Mutating a nanobody against an SbtR-like transcriptional regulator

The target is a transcriptional regulator SbtR-like C-terminal domain-containing protein from Actinomycetes.

Target sequence: MVESGIDAVAEAGPALGGSLPPGEALDRWIQRFAELLGTKRGLASALHSGDPAFAGLPDYFTSRLGPALEALLDAARADGAVRGDVDAEEVLHAITVLCRPVPGRGPEYNRRVVGVFVDGLRTRR

Starting nanobody, numbered sequentially along the chain: QVQLQESGGGLVQPGGSLRLSCIASGRIDDILIMGWFRQVPGKERTFVSGIIVDFDAPYYVNSVKGRFTISRDRAKNTVYLQMNSLKPEDTAVYYCAAADQYEQSIYWGQGTQVTVSS

A model of the two together, with the target as the first chain:
């Protein structure tokens, strides 16, 4: 059975958290999520649509991916790697907004902007 | 320009099963999501199940989890809804829906009646 790309991202959370320092695990996970959204360019826009035809999709993403992000973010905050004043819901929302297609730009542009956002989560040194 | 045609509805007793089919035709290469909605007379159309086409990633409203299974046959451009353990509350007109990746256009079928009654 072929595992979905969404399932792969969800399952990557515990794997990364178990093998990498918390800040790095969070960064890697966010980049994988951004890559997923880049493979289907309309998906990020669909997640922010108010249209009934996309009903259920935001809840699906939150329920499937939210726990992985929350665990990684909690670990990174406890390790002092990221700022304490941002929660998982805010991060998830920000990433899906930043991954919406920009006319004339490819998914590499979105991943770069997500990278800037992730740098902003890091505690200053 | 996507056309959707549902079939498989009917009358069934509580606890029974039905399998709905939805054949997609036309400009289908850019479909992002296909899914099923249902409507009881006098109420708004509500979400039942969807599938993110390229990922084959199914998702469901909580009330049908474990009873309904969405799947698709890529070769036939067909999406199925296997409905098991049917309840009177599942009685509705079931609509197939598809959403376009780029224009966010939404396409609907004509609907198929499902009636669960003793």
């Amino acid at each position: 059975m072929v595992e979905s790309g969404i399932d792969a991202v969800a399952e990557a959370g515990p794997a990364l958290g178990g093998s990498l320092p918390p800040g790095e695990a969070l960064d890697r996970w966010i980049q994988r999520f951004a890559e997923l959204l880049g493979t289907k360019r309309g998906l990020a826009s669909a997640l922010h649509s108010g249209d009934p035809a996309f009903a259920g999709l935001p809840d699906y993403f939150t329920s499937r991916l939210g726990p992985a992000l929350e665990a990684l973010l909690d670990a990174a905050r406890a390790d002092g790697a990221v700022r304490g004043d941002v929660d998982a819901e805010e991060v998830l929302h920000a990433i899906t907004v930043l991954c919406r297609p920009v006319p004339g730009r490819g998914p590499e542009y979105n991943r770069r902007v997500v990278g800037v956002f992730v740098d902003g989560l890091r505690t200053r040194r | 320009q996507v056309q959707l045609q549902e079939s498989g509805g009917g009358l069934v007793q509580p606890g029974g099963s039905l399998r709905l089919s939805c054949i997609a035709s036309g400009r289908i290469d850019d479909i992002l999501i296909m899914g099923w909605f249902r409507q009881v007379p006098g109420k708004e159309r509500t979400f039942v199940s969807g599938i993110i086409v390229d990922f084959d990633a199914p998702y469901y409203v909580n009330s049908v989890k474990g009873r309904f299974t969405i799947s698709r046959d890529r070769a036939k451009n067909t999406v199925y809804l296997q409905m098991n353990s049917l309840k009177p509350e599942d009685t509705a007109v079931y609509y197939c829906a598809a959403a376009d990746q780029y224009e966010q256009s939404i396409y609907w079928g004509q609907g198929t009646q499902v009636t669960v009654s003793s």

All the structures and binding changes here come from prediction, not experiment.

The predicted outcome for D54S+Y59R, compared with the starting sequence, is a large loss. In the parent, the binder's D54 forms a salt bridge with target K40, and its Y59 lies against target G56, L57 and Y60, all from CDR2. The candidate cannot be placed reliably on the target. Serine gives up the charge and arginine the ring, and either could be responsible.

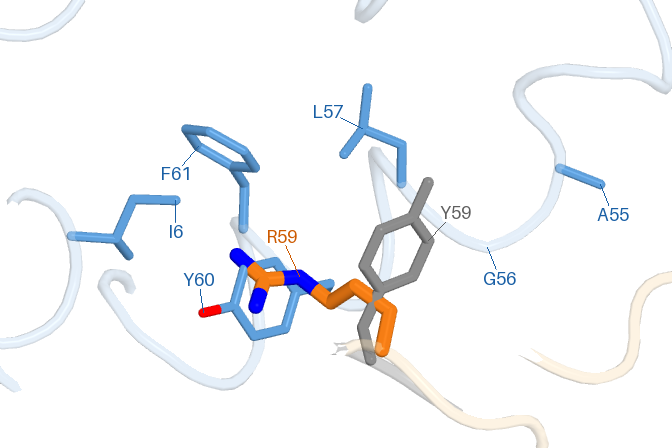
Y59R near target G56, L57 and Y60, with the variant laid onto the parent's pose, the old side chain gray, the new one orange and the target blue. The close-ups each come from a single predicted structure, whose polar contacts are dashed; the text follows the consensus of the predictions, so the two can differ.

The I33P candidate's affinity is estimated to be far lower than the parent's. The binder's I33, in CDR1, makes hydrophobic contact with target F54 and L57, and with proline there, no dependable binding mode emerges. Proline has less reach and restricts the backbone, so it may disturb both the contact and the loop.

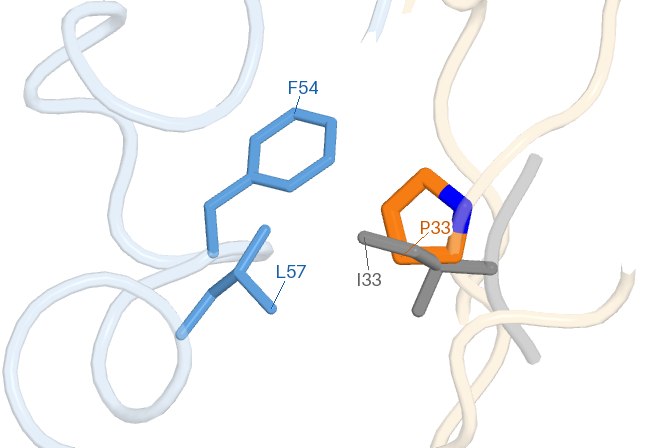
I33P with target F54 and L57.

My read of the prediction for F55L is probably no real difference in affinity. The binder's F55, in CDR2, rests on target I6, L36 and L43. Leucine keeps I6 and L36 and trades L43 for K40, while the binder's L32 and Q101 lose touch with K40. An aliphatic side chain seems adequate on this greasy patch, but with nothing gained, F55 stays.

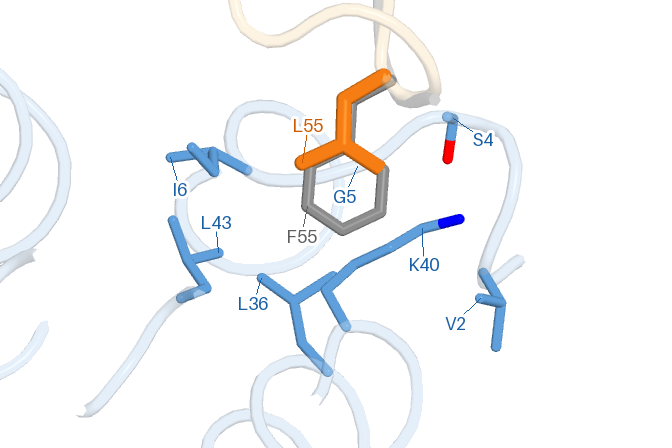
F55L with target I6, L36, K40 and L43.

With Q101N applied, predicted binding is enhanced. The binder's Q101, in CDR3, simply leans against target K40, whereas the shorter asparagine hydrogen bonds to the backbone of target G42. Glycine leaves its backbone accessible, and a polar contact there plausibly accounts for the gain. This candidate becomes the parent sequence.

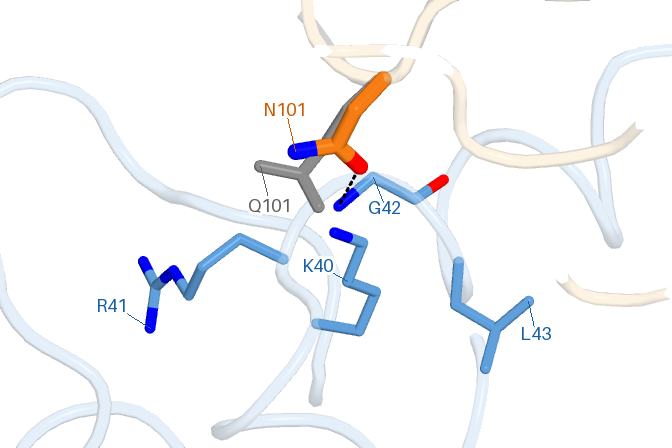
Q101N with target K40, R41 and G42.

Against that parent, the computed outcome for F55R is a large loss. The binder's phenylalanine covers target I6, L36 and L43, and the arginine candidate finds no convincing position. Since leucine was tolerated, I suspect the trouble is a positive charge on a hydrophobic patch, close to target K40.

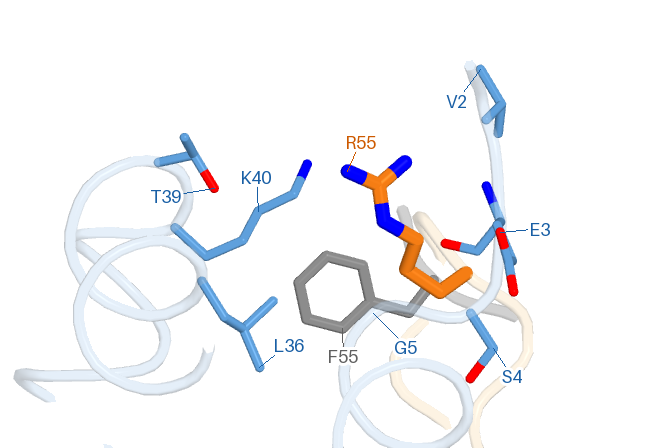
F55R with target L36, T39 and K40.

The affinity of I52M+F55M is predicted to fall far below the parent's. The binder's I52, in CDR2, sits against target L57, Y60 and F61, and its F55 against I6, L36 and L43. The candidate's placement is too uncertain to assign new contacts. Both methionines are hydrophobic, so shape or flexibility may matter, though I cannot say at which position.

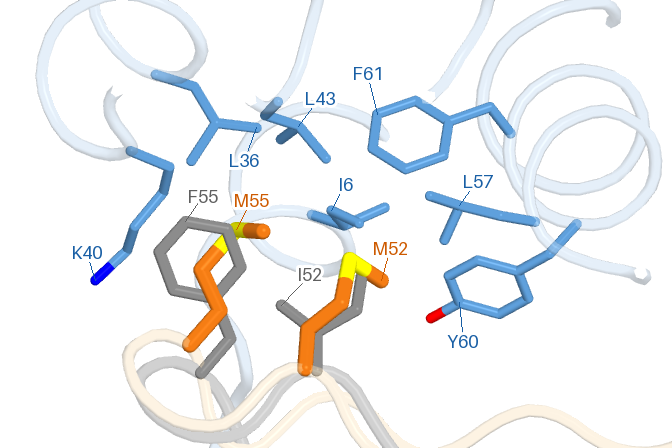
I52M+F55M with target I6, L36, L43, L57, Y60 and F61.

For I52T+F55L, I read the prediction as a probable large loss in affinity. The same two hydrophobic patches are involved, and again no reliable complex forms. F55L alone was neutral in the earlier parent, so suspicion falls on I52T, which would bring a smaller, polar side chain to target L57, Y60 and F61. The combination could also be at fault.

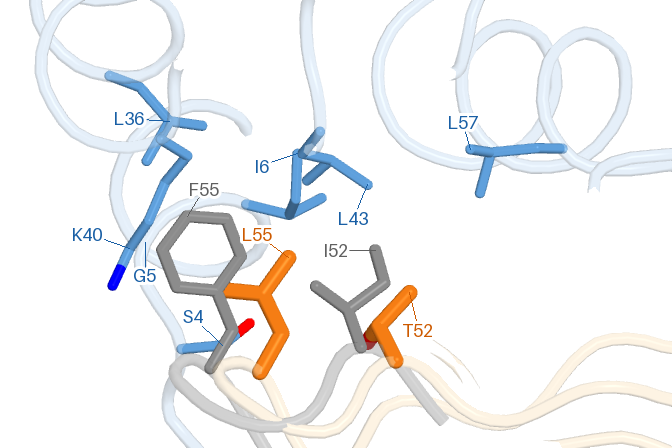
I52T+F55L with target I6, L36, L43 and L57.

With L32F+I33L+Q104E, binding is expected to be reduced. In CDR1, the binder's L32 touches target K40 and L43, while phenylalanine leaves K40 and spreads over G42, L43, A46 and F54. Leucine at binder position 33 keeps target F54 but loses L57. In CDR3, Q104 lies against target F54, whereas glutamate makes no lasting contact. The broader reach of the new ring evidently does not rescue the set, and the parent stands.

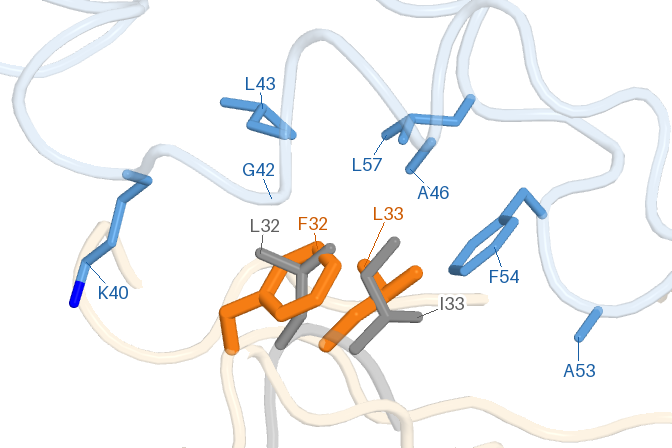
L32F+I33L with target K40, G42, L43, A46, F54 and L57.

The modelled result for I52V+Y59V+I106P is a large loss relative to the parent. The binder's I52 and Y59 together cover target G56, L57, Y60 and F61, and its I106, in CDR3, meets target A53 and F54. No trustworthy arrangement is found for the candidate. Each mutation removes hydrophobic bulk, and proline also constrains the backbone, so the blame cannot be divided.

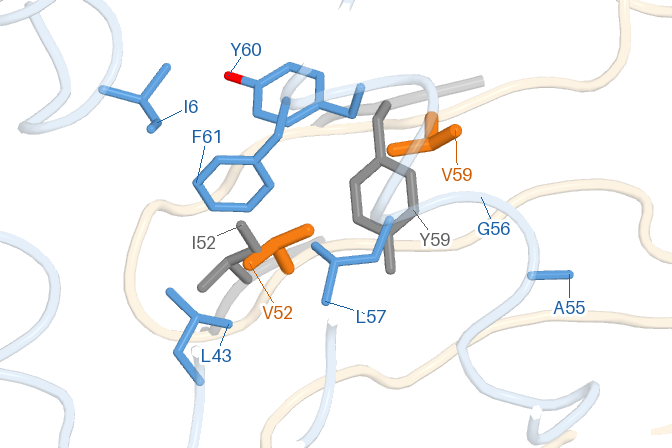
I52V+Y59V with target G56, L57, Y60 and F61.

The Y59H candidate's estimated affinity is far below the parent's. The binder's tyrosine lies along target G56, L57 and Y60, and histidine leaves the complex poorly defined. This single mutation shows how sensitive the position is: a smaller, more polar ring apparently cannot do the same job.

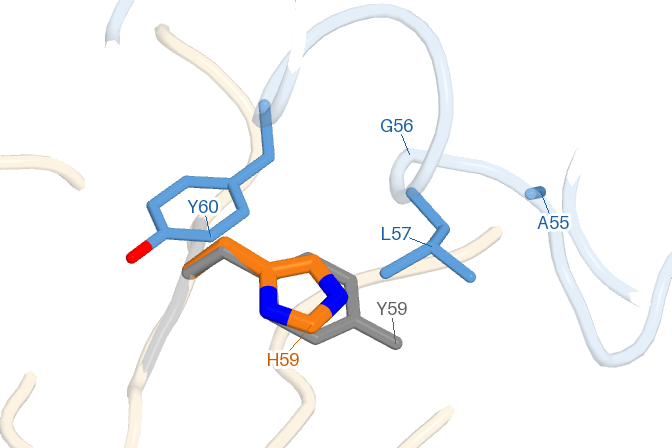
Y59H near target G56, L57 and Y60, with the variant laid onto the parent's pose.

My reading of N101E+I106V is a probable gain in predicted affinity. The binder's N101 hydrogen bonds to the backbone of target G42. Glutamate retains that bond, reaches the R41 backbone too, nestles against K40 and G42, and forms a salt bridge with K40. Valine at binder position 106 keeps target A53 but lets go of F54. Elsewhere, the binder's F55 picks up target K40 and its I33 loses target L57. An acid suits this basic stretch and is the likelier source of the gain, although the mutations arrive together. Both pass into the new parent.

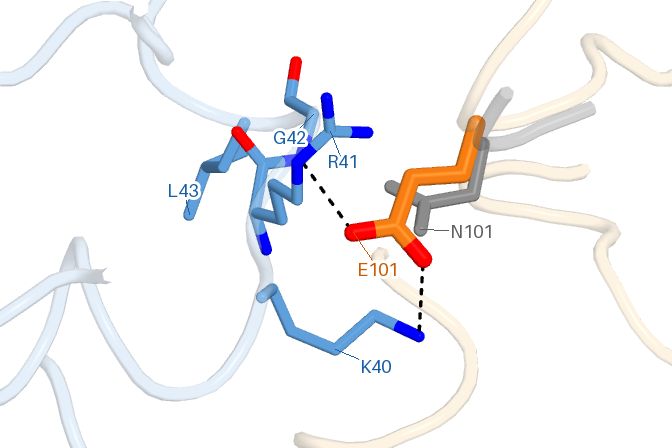
N101E with target K40, R41 and G42.

With D30E+V53L+Q104L applied, modelled binding is enhanced. Binder positions 30, in CDR1, and 53, in CDR2, have no persistent contact with the target before or after. The binder's Q104 touches only target F54, while leucine extends to S45 and A46 as well. The binder's I33 also regains target L57, and its A57 meets target Y60. Leucine looks a better match for this largely nonpolar surface, but indirect effects of the other two mutations remain possible. All three are carried forward.

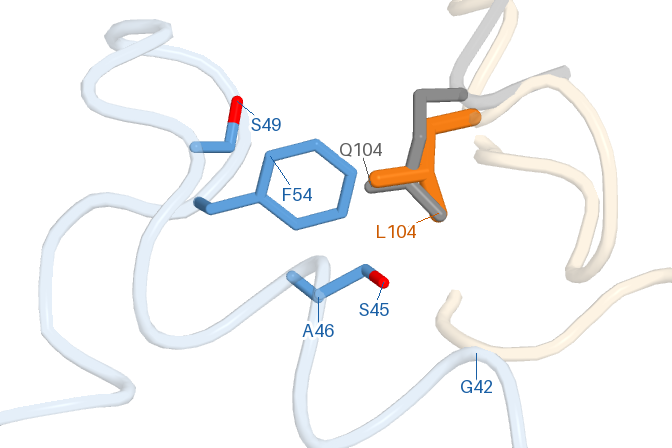
Q104L with target S45, A46 and F54.

Set against this parent, the predicted outcome for D54K+A57R+E101K is a large loss. The binder's D54 and E101 both pair with target K40, and its A57 touches target Y60. The candidate has no credible docking position. Reversing both acids and adding an arginine presumably turns attraction near target K40 and R41 into repulsion.

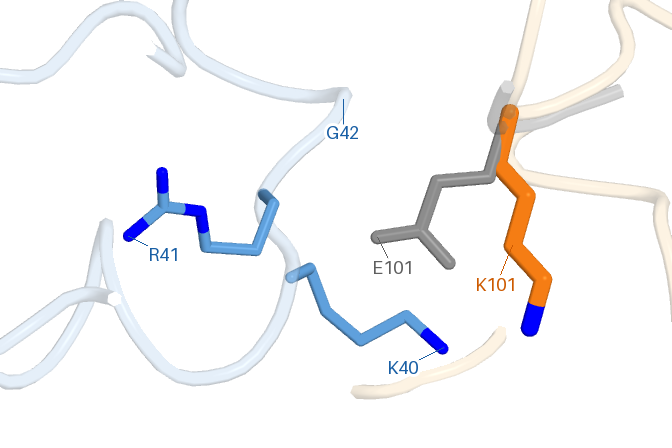
E101K near target K40, R41 and G42, with the variant laid onto the parent's pose.

The affinity of L32P+D54V+L104I is computed to be much lower than the parent's. The binder's L32 contacts target K40 and L43, its D54 pairs with K40, and its L104 covers target S45, A46 and F54. No settled complex is available for comparison. A proline in CDR1, a lost charge and altered branching are all plausible causes.

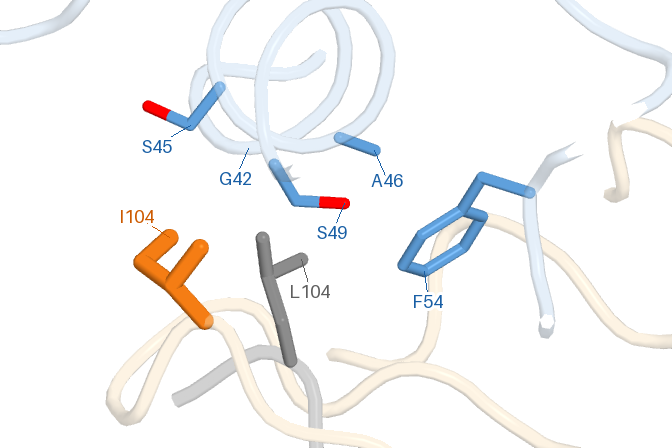
L104I with target S45, A46 and F54.

I take the prediction for Y59T+L104F to mean a probable large drop in affinity. The binder's Y59 rests on target G56, L57 and Y60, and its L104 on S45, A46 and F54, but where this candidate sits is unresolved. Given the histidine result, losing the tyrosine could be enough, so this says little about phenylalanine at 104.

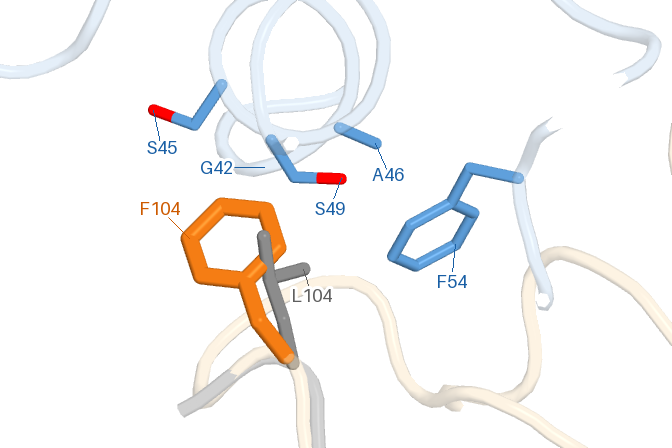
L104F with target S45, A46 and F54.

With E101I, predicted binding is sharply reduced. Isoleucine still touches target K40, but the salt bridge and the hydrogen bonds to the R41 and G42 backbone are gone, and the binder's F55 also slips off K40. This isolates binder position 101, and suggests that its value lies in polar interactions that hydrocarbon cannot supply.

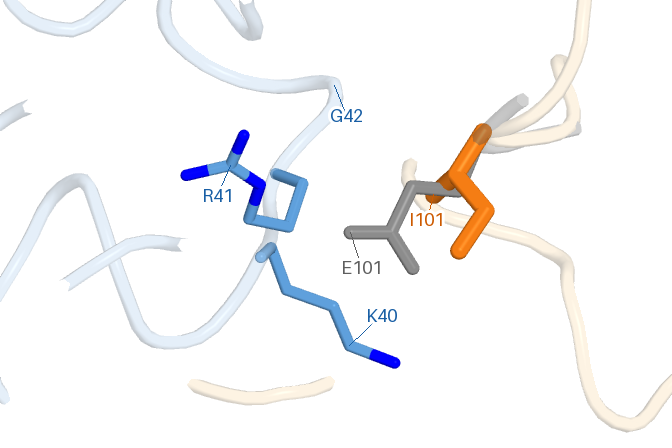
E101I with target K40, R41 and G42.

The computed outcome for A99Y+E101Q+V106F is a large loss against the parent. In CDR3, replacing the binder's A99 with tyrosine adds target A46 to the existing F54 contact, and phenylalanine at 106 adds target F54 to A53. Glutamine at 101 keeps only the hydrogen bond to the target's G42 backbone. Meanwhile the binder's L104 loses target A46 and F54, and its F55 loses target L43. I infer that the new rings displace L104, which could compound the loss of the salt bridge.

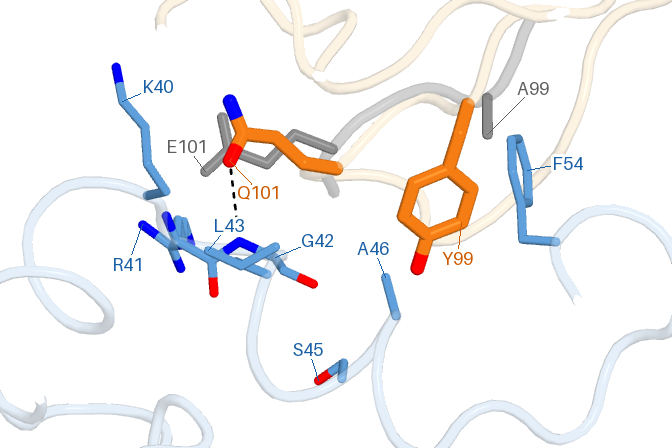
A99Y+E101Q with target K40, G42, A46 and F54.

The L32I+Y59W candidate's predicted affinity is far lower than the parent's. The binder's L32 normally meets target K40 and L43, and its Y59 meets G56, L57 and Y60, but this candidate yields no firm placement. Both mutations preserve the general chemistry, so a poor fit of the larger ring or the different branching is my guess. The parent is retained.

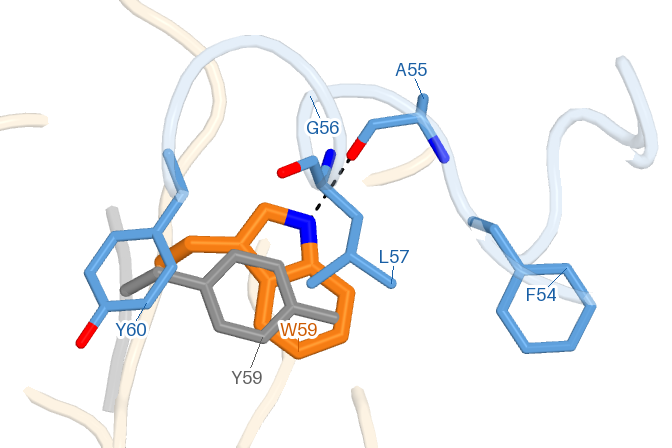
Y59W with target G56, L57 and Y60.

The best design overall carries D30E+V53L+Q101E+Q104L+I106V relative to the start. It is predicted to bind far better, with a confidently modelled interface.

Final sequence: QVQLQESGGGLVQPGGSLRLSCIASGRIDEILIMGWFRQVPGKERTFVSGIILDFDAPYYVNSVKGRFTISRDRAKNTVYLQMNSLKPEDTAVYYCAAADEYELSVYWGQGTQVTVSS

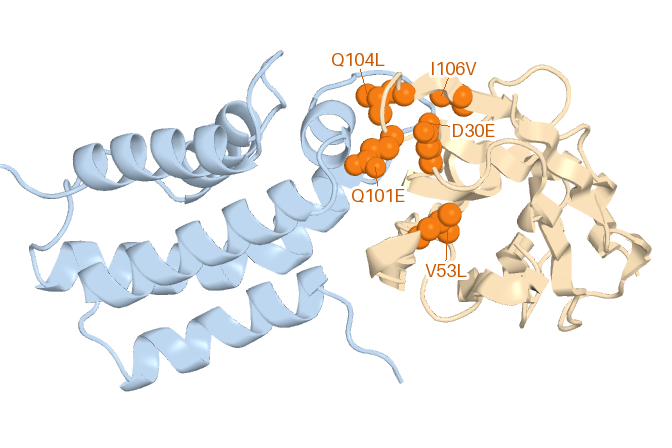
The whole final complex, with the target pale blue, the binder pale orange and the side chains that differ from the start as orange spheres.

The predictions favor a binder that brings acids to target K40 and hydrophobic side chains to the surfaces beside it. Glutamate at binder position 101 pairs with that lysine and hydrogen bonds to the R41 and G42 backbone. D54 pairs with the same lysine, though it was never mutated alone.

On the hydrophobic side, they favor keeping the binder's I33, I52 and Y59 against the target stretch from F54 to F61, and L32 against target K40 and L43. Binder position 55 accepts phenylalanine or leucine over target I6 and L36. Leucine at 104 suits target S45, A46 and F54, with the small A99 and V106 nearby, although its benefit was never isolated. The framework's F37 and F47, both untested, cover target P52, A53, A55 and G56.

The predictions argue against positive charge near target K40, a purely hydrophobic residue at binder position 101, proline at 33 and, more tentatively, bulky rings at 99 and 106. Every candidate that replaces the binder's I52 or Y59 is predicted to bind far worse, though only Y59H does so without another mutation.